# Interface changes in a nanobody designed against a bacterial plasmid stabilization protein

Target, a bacterial plasmid stabilization protein: MSFEVRFTEEALDDLERLNAFKLQQAGFDLVQARASLKAIDRGIALLETSPFACRRAEGGDAFLRELVIGFGASGYVVLFEIEDAATVTVLAVRHQREDDYR

Starting nanobody (VHH), numbered sequentially along the chain: QVQLVESGGGLVQPGGSLRLSCVASGFISSGLKPSFMGWFRQAPGKEREGLSLIRARGGIDTSYSDSVKGRFTISRDNAKNTVYLQMNSLKPEDTAVYYCVALRFTHHELYDYWGQGTQVTVSS

Predicted complex (target, then binder):
């Protein structure tokens, strides 16, 4: 069973902001920026096969879920919705330790 | 096809100023949307270093390396697809080839696009 993973425009903007922040903090190290994207990409691949294995989001129903992606000393939280038997939509992405700066 | 063309480099005395420009083309016709544009430089015998990034779309977020913060200012003109680097209080250690960069993040990949560079020389 495989799900198509889609992204809202807000979720794509979240990823851009997070990557820019990481790049600045790493002294403009593009290698580290690429490594961060690989971690996110591997996490997104989990949504293609096992979206119900992810925890429920606070205040949401069984179809609103969060994926926690570890990367270094911190990570990312991906908020997504299981829309039907074939589709997952990523709604937002935040930094696990600095989620307030969104 | 994507192209970045820098201009505004040259020879300047210490304490002087220069304004670099970078014109980006081919992104819209290629269906591409860069996330950020900015400037890197490389001095002889040194590794290339990042100087500044500006968000190419959406809000106006800028970032600077500590080595240029307060002296250099990045800006953009979206109508002209152009990004600028205003360099003030130039020092001999600012002598380098300055590269314009465009960065495009997708959910799984970082694409980087580079100009050919413009020489800046700060000398008496």
């Amino acid at each position: 069973m495989s799900f198509e993973v889609r992204f809202t425009e807000e979720a794509l903007d979240d990823l851009e902001r997070l990557n820019a922040f990481k790049l600045q903090q790493a002294g403009f190290d593009l290698v580290q920026a690429r490594a961060s994207l690989k971690a996110i990409d591997r996490g997104i691949a989990l949504l293609e096969t096992s979206p119900f294995a992810c925890r429920r989001a606070e205040g949401g129903d069984a179809f609103l879920r969060e994926l926690v992606i570890g990367f270094g000393a911190s990570g990312y939280v991906v908020l997504f919705e299981i829309e039907d038997a074939a589709t997952v939509t990523v709604l937002a992405v935040r930094h696990q330790r600095e989620d307030d700066y969104r | 096809q994507v192209q970045l063309v820098e201009s505004g480099g040259g020879l300047v005395q210490p304490g002087g100023s220069l304004r670099l420009s970078c014109v980006a083309s081919g992104f819209i016709s290629s269906g591409l949307k860069p996330s950020f544009m900015g400037w890197f430089r490389q001095a002889p015998g040194k590794e290339r270093e990042g100087l500044s990034l500006i968000r190419a779309r959406g809000g106006i977020d800028t970032s600077y390396s500590d080595s240029v913060k307060g002296r250099f200012t990045i800006s953009r003109d979206n109508a002209k697809n152009t990004v600028y680097l205003q360099m003030n209080s130039l020092k001999p250690e600012d002598t380098a080839v300055y590269y314009c960069v465009a960065l495009r993040f997708t959910h799984h990949e970082l694409y980087d696009y580079w100009g050919q560079g413009t020489q800046v020389t700060v000398s008496s």

All structures and effects were obtained by computation, not by experiment.

(1) Due to S35N in the nanobody's CDR1, the predicted interaction was neither reinforced nor undermined. Asparagine kept the hydrogen bond that serine had made to target E16 and also rested against that residue. Either small polar side chain seemed adequate, and the starting design remained the reference, the best design so far and the basis of the next mutant.

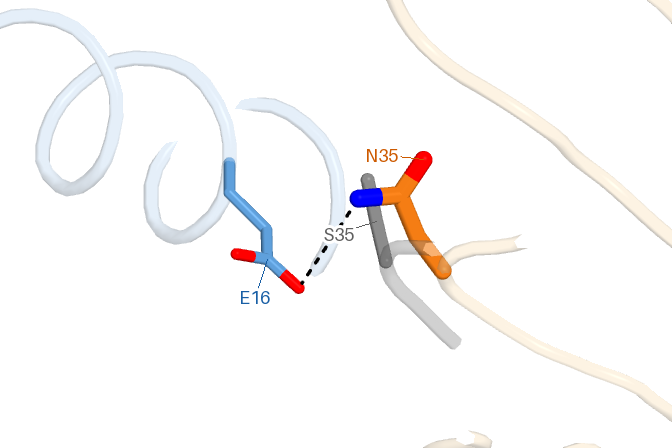
S35N beside target E16, with the old side chain in gray, the new one in orange and the target in blue. The close-ups each come from a single predicted structure, whose polar contacts are dashed; a bond that most other predictions lack is treated as absent in the text.

(2) With L110E in CDR3, predicted binding weakened. Glutamate lay against target R34, as leucine had, and added a salt bridge to it, while binder F105 exchanged its contact with target N19 for one with R34. The charge pair may not have repaid the cost of placing a carboxylate in a partly nonpolar site.

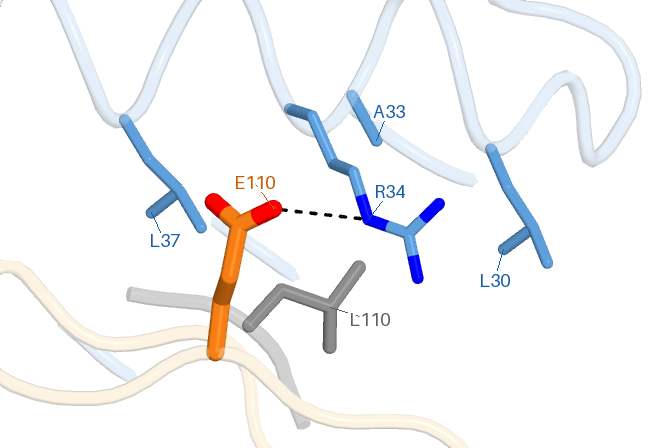
L110E with target L30, A33, R34 and L37.

(3) The mutant modeled here was L53A/D112W, and it appeared to impair binding severely. In the reference, L53 in CDR2 contacted target L23 and F28, and D112 in CDR3 formed a salt bridge with target R34. The mutant could not be placed reliably on the target, so its contacts were unknown and neither change could be singled out.

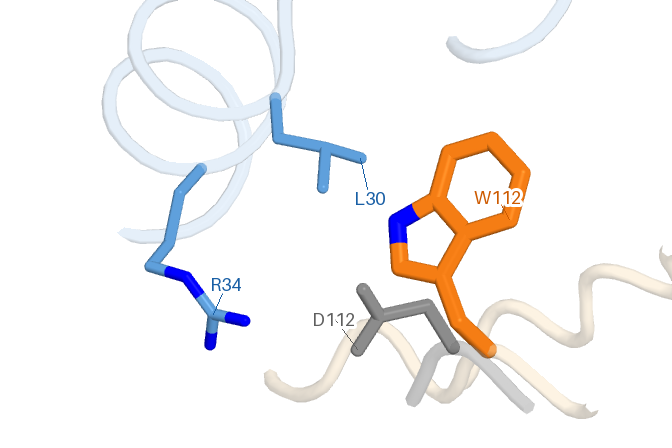
D112W with target L30 and R34.

(4) Incorporating E109F in CDR3 did not appreciably alter predicted affinity. Glutamate had only grazed target L37 and K38, and phenylalanine merely brushed L37. The ring apparently found little surface to cover, and the change was not kept.

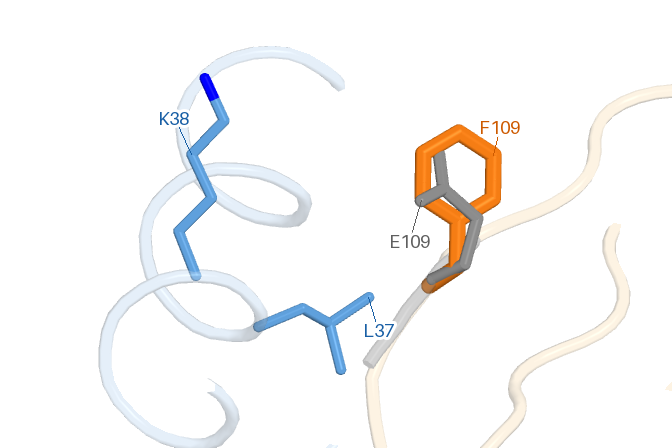
E109F with target L37 and K38.

(5) Due to L110W/D112W, the modeled interaction was undermined. Binder position 110 left target R34 for N19, L23, A33 and L37, and position 112 traded its salt bridge for contact with target L23 and L30. Binder E109 paired with target R34, but binder L103 lost target L30. Despite their broad contacts, the bulky rings may together have crowded the loop.

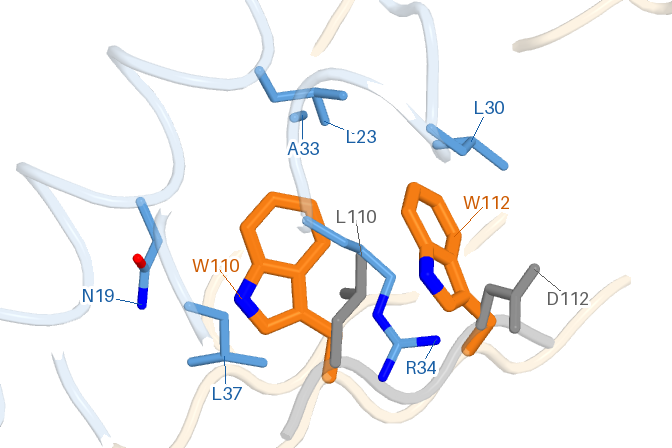
L110W/D112W with target N19, L23, L30, A33, R34 and L37.

(6) With H108S in CDR3, predicted binding held steady. Serine sat against target D41 as histidine had, suggesting that the ring was dispensable in this background. The reference was retained.

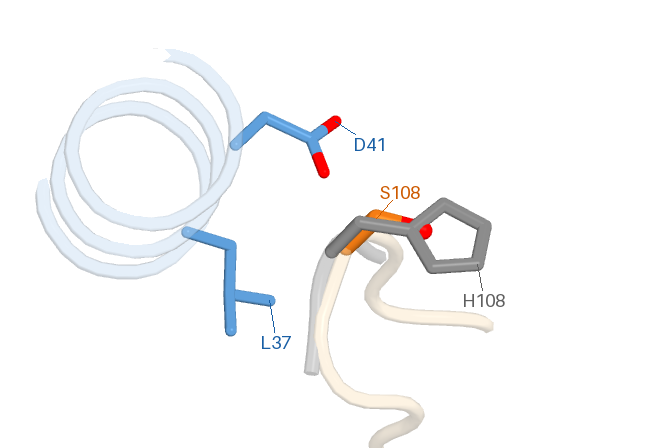
H108S with target L37 and D41.

(7) Modeled next was F105L/D112E, which appeared to leave binding unaffected. In CDR3, L105 preserved the phenylalanine's contacts with target N19 and L37, while E112 kept the salt bridge to target R34 and also reached L30. Both changes conserved the side chain's character, and neither was carried forward.

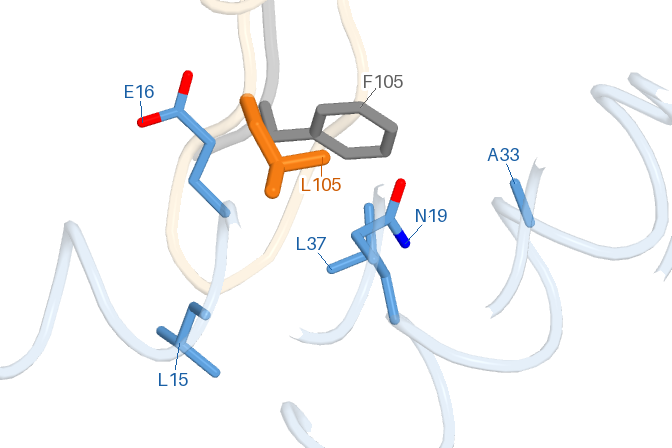
F105L with target L15, E16, N19, A33 and L37.

(8) Incorporating R55H in CDR2 left expected affinity about the same. Arginine had made only marginal contact with target R17, and histidine had no persistent partner, although binder F36 gained contact with target E16. Position 55 seemed to contribute little here, and the reference stood.

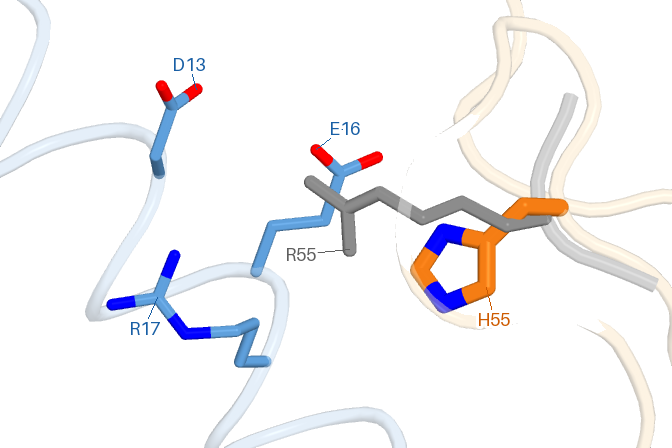
R55H with target D13, E16 and R17.

(9) Under H107Y in CDR3, the computed interaction was undisturbed. Tyrosine lay against target F7 just as histidine had. One aromatic ring apparently substituted for another without adding anything, so the change was not adopted.

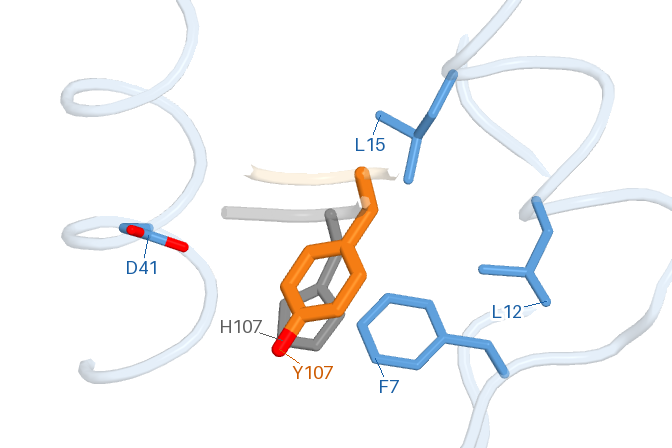
H107Y with target F7, L12, L15 and D41.

(10) With F36N/L53Y, modeled binding held steady, leaving the reference in place. In CDR1, N36 gave up the phenylalanine's contact with target A20 and hydrogen-bonded to target E16. Binder Y53 covered A20 in addition to target L23 and F28, so the larger ring may have compensated for the one removed.

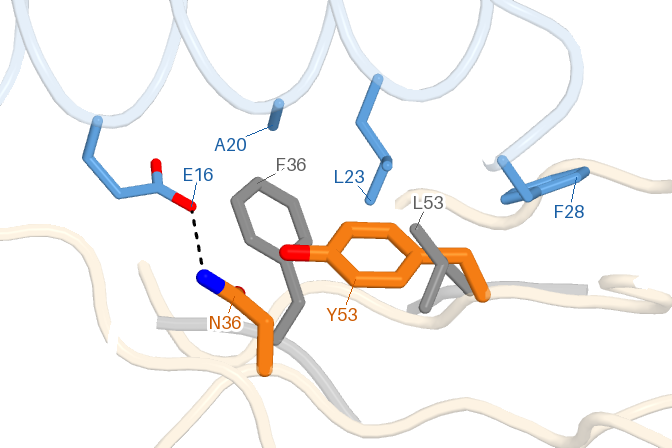
F36N/L53Y with target E16, A20, L23 and F28.

(11) The change modeled in this case was H107R, and it appeared to enhance binding. Arginine kept the contact with target F7 and added salt bridges to target D41 and E48. Nearby, binder H108 gained a hydrogen bond to D41, while target R34 acquired a salt bridge with binder E109 and a backbone hydrogen bond with binder L110. Since tyrosine had made no difference, a long, positively charged side chain probably suited this acidic patch. The mutant became the reference.

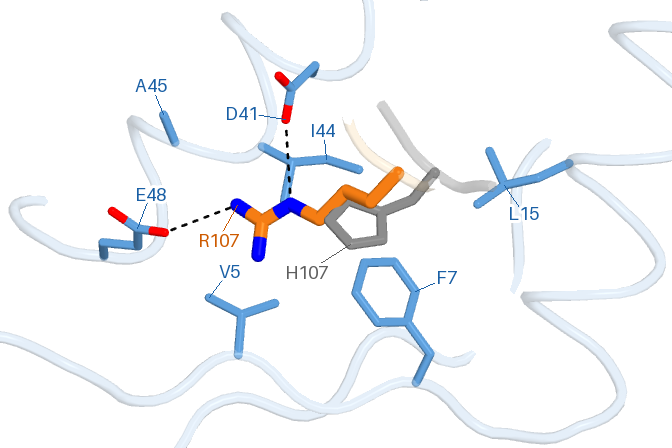
H107R with target F7, D41, E48 and neighboring residues.

(12) Due to S35Y, the predicted interaction was undermined. Serine only skimmed target E16 in the new reference, whereas tyrosine pressed against it, and binder R55 lost a salt bridge to target D13. Given the earlier tolerance of asparagine, the ring may have been too large for this position.

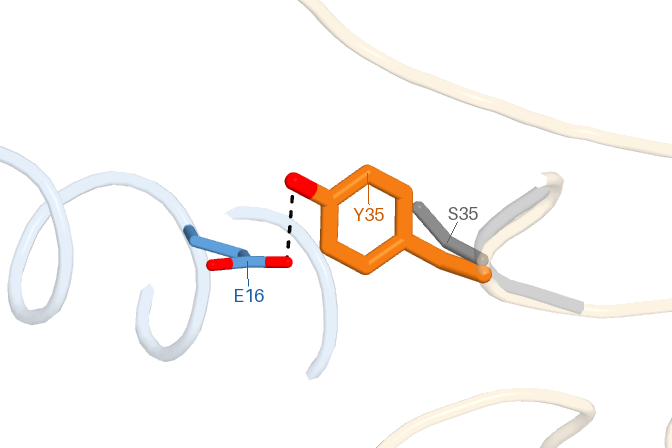
S35Y beside target E16, with the old binder laid onto the new pose.

(13) With L53D, computed binding weakened. Aspartate stayed against target F28 but lost L23. Binder F105 also lost target L23, and binder E109 its salt bridge to target R34. A short, charged side chain was probably a poor match for a hydrophobic surface that had accommodated leucine and tyrosine.

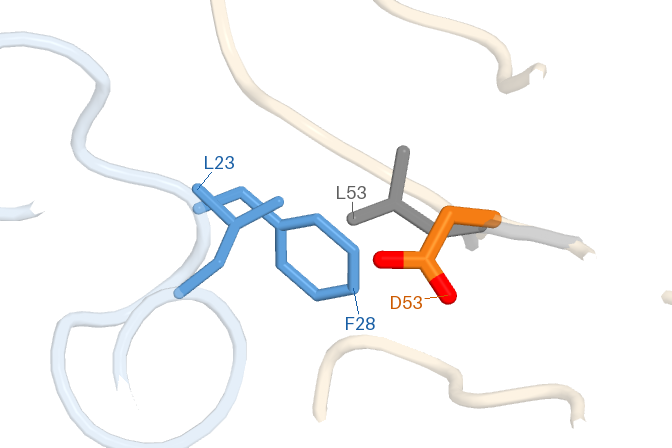
L53D with target L23 and F28.

(14) The pair modeled here was S35N/D112V, and it appeared to strengthen binding. N35, like serine, only grazed target E16, while V112 replaced the salt bridge to target R34 with nonpolar contact at L30. Binder framework residue S63 gained target F28, and binder R55 lost its bridge to target D13. The earlier neutrality of S35N pointed toward valine as the cause, but D112V was not tested alone. Both changes entered the reference.

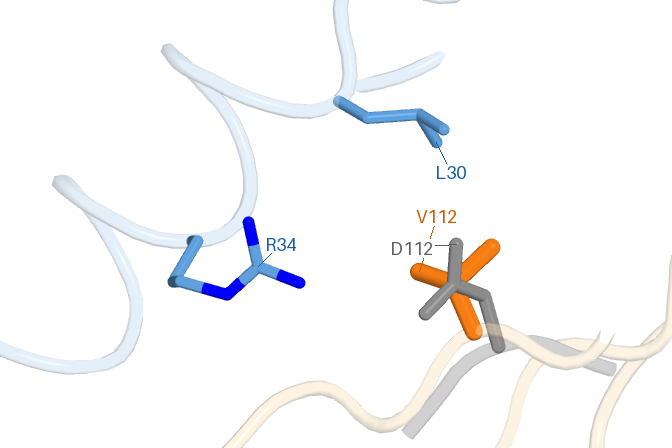
D112V with target L30 and R34.

(15) Incorporating L103I in CDR3 boosted predicted affinity. The side chain's contact moved from target L30 to L23. Binder F36 also settled against target L23 and Q24, and D61 in CDR2 gained a hydrogen bond to Q24. Branching closer to the backbone may have let the neighboring loops sit more snugly on this helix. This mutant became the reference.

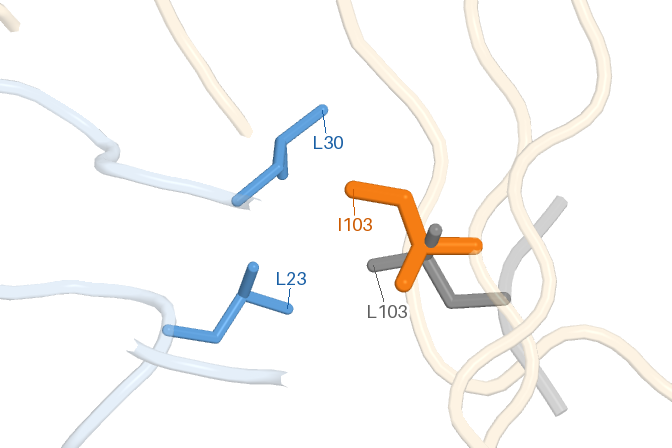
L103I with target L23 and L30.

(16) After I103V, the modeled interaction was undisturbed. Valine, also branched at the beta carbon, retained the contact with target L23, consistent with shape mattering more than the extra carbon. The reference kept I103.

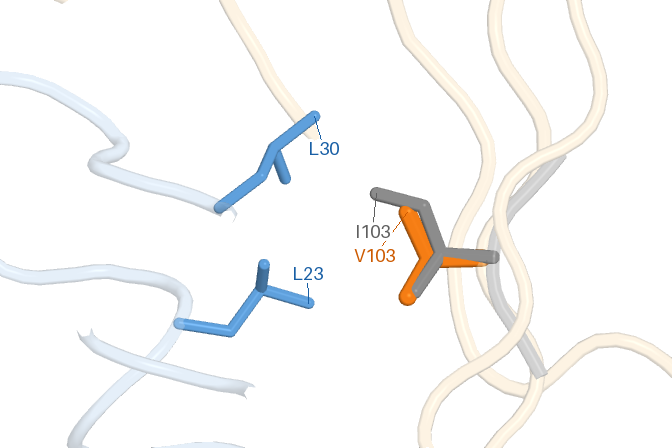
I103V with target L23 and L30.

(17) With D61T/H108N, predicted binding weakened. T61 lost the hydrogen bond to target Q24 and found no lasting replacement. N108 kept the backbone hydrogen bond to target K38 and still touched D41, but no longer hydrogen-bonded to it. Binder framework residue F40 gained target F28. Either polar loss could have been responsible.

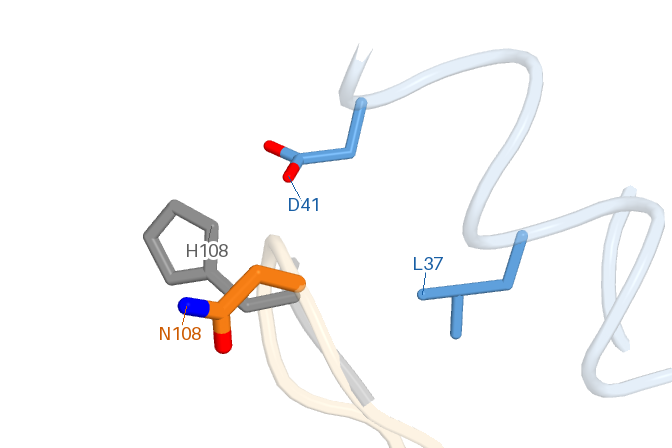
H108N with target L37 and D41.

(18) The change modeled was T106W in CDR3, and it appeared to impair binding greatly. Threonine had lightly touched target N19 and L37, whereas tryptophan made no consistent contact. Binder F36 left target L23 and Q24 for E16, and binder D61 lost its hydrogen bond to Q24, although binder F40 and L110 gained target F28 and L37, respectively. The ring's own contacts did not explain so large an effect, which may have come from a shift of the loop.

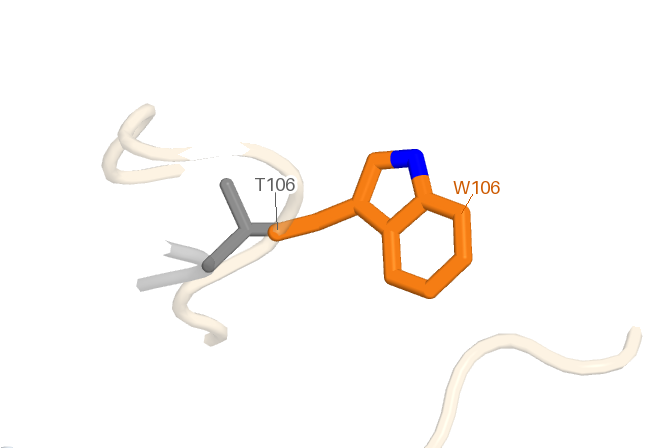
T106W, with no target residue near enough to be drawn.

(19) Incorporating R107Y/E109D sharply reduced predicted affinity. Y107 remained against target F7 but lost the salt bridge to D41. D109 preserved the bridges to target R34 and K38 and also leaned on K38. Binder F36 lost target L23, and binder D61 its hydrogen bond to target Q24. Removal of the arginine was the likelier cause, given mutants 9 and 11, though E109D was not isolated.

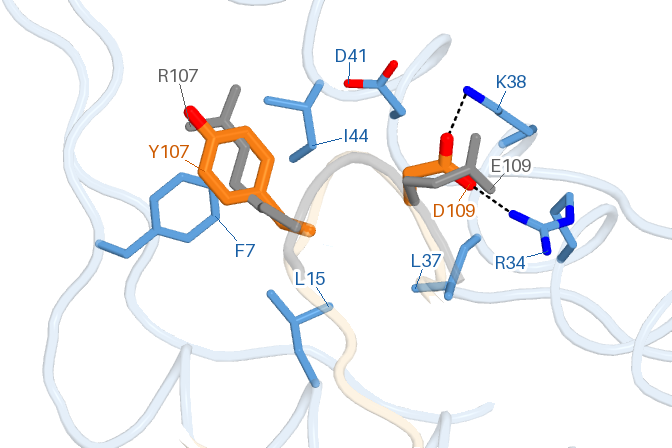
R107Y/E109D with target F7, R34, K38, D41 and neighboring residues.

The best design overall was mutant 15, carrying S35N/L103I/H107R/D112V. It was predicted to bind far better than the starting nanobody, and its interface was modeled with confidence.

Final sequence: QVQLVESGGGLVQPGGSLRLSCVASGFISSGLKPNFMGWFRQAPGKEREGLSLIRARGGIDTSYSDSVKGRFTISRDNAKNTVYLQMNSLKPEDTAVYYCVAIRFTRHELYVYWGQGTQVTVSS

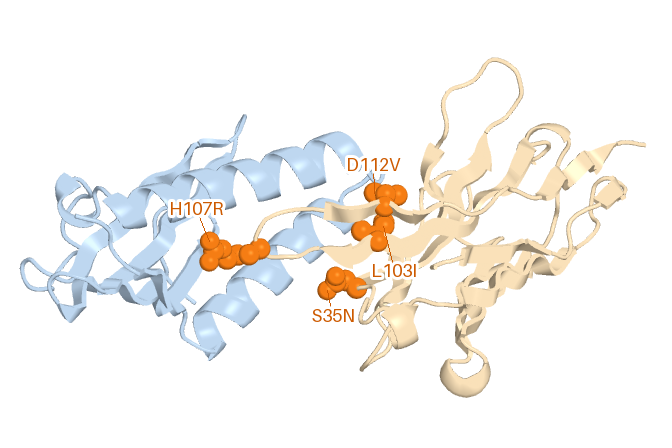
The final complex, with the target in pale blue, the binder in pale orange and the side chains of S35N/L103I/H107R/D112V as orange spheres.

Overall, the predictions favored a binder that covered the target's hydrophobic patch and matched the charges beside it. On the patch, binder F36, L53 and I103 met target L23, with L53 also reaching F28, while binder F40, V112 and W114 met target L30. Binder F105 spanned target E16, N19, A20 and L37, and binder L110 lay against target A33 and R34. The preferred side chains were a beta-branched hydrophobic residue at 103, leucine at 110, a sizable hydrophobic or aromatic residue at 53 and, probably, a compact nonpolar one at 112.

Among the polar contacts, the clearest preference was for arginine at binder position 107, against target F7 and paired with D41. It was accompanied by hydrogen bonds from binder H108 to target D41 and from binder D61 to target Q24, and by salt bridges from binder E109 to target R34 and K38 and from binder R55 to target E16. The predictions disfavored acidic residues at 53 and 110, tyrosine at 35 and tryptophan at 106, as well as both double mutants containing W112. An added salt bridge or a larger contact surface did not by itself improve modeled binding.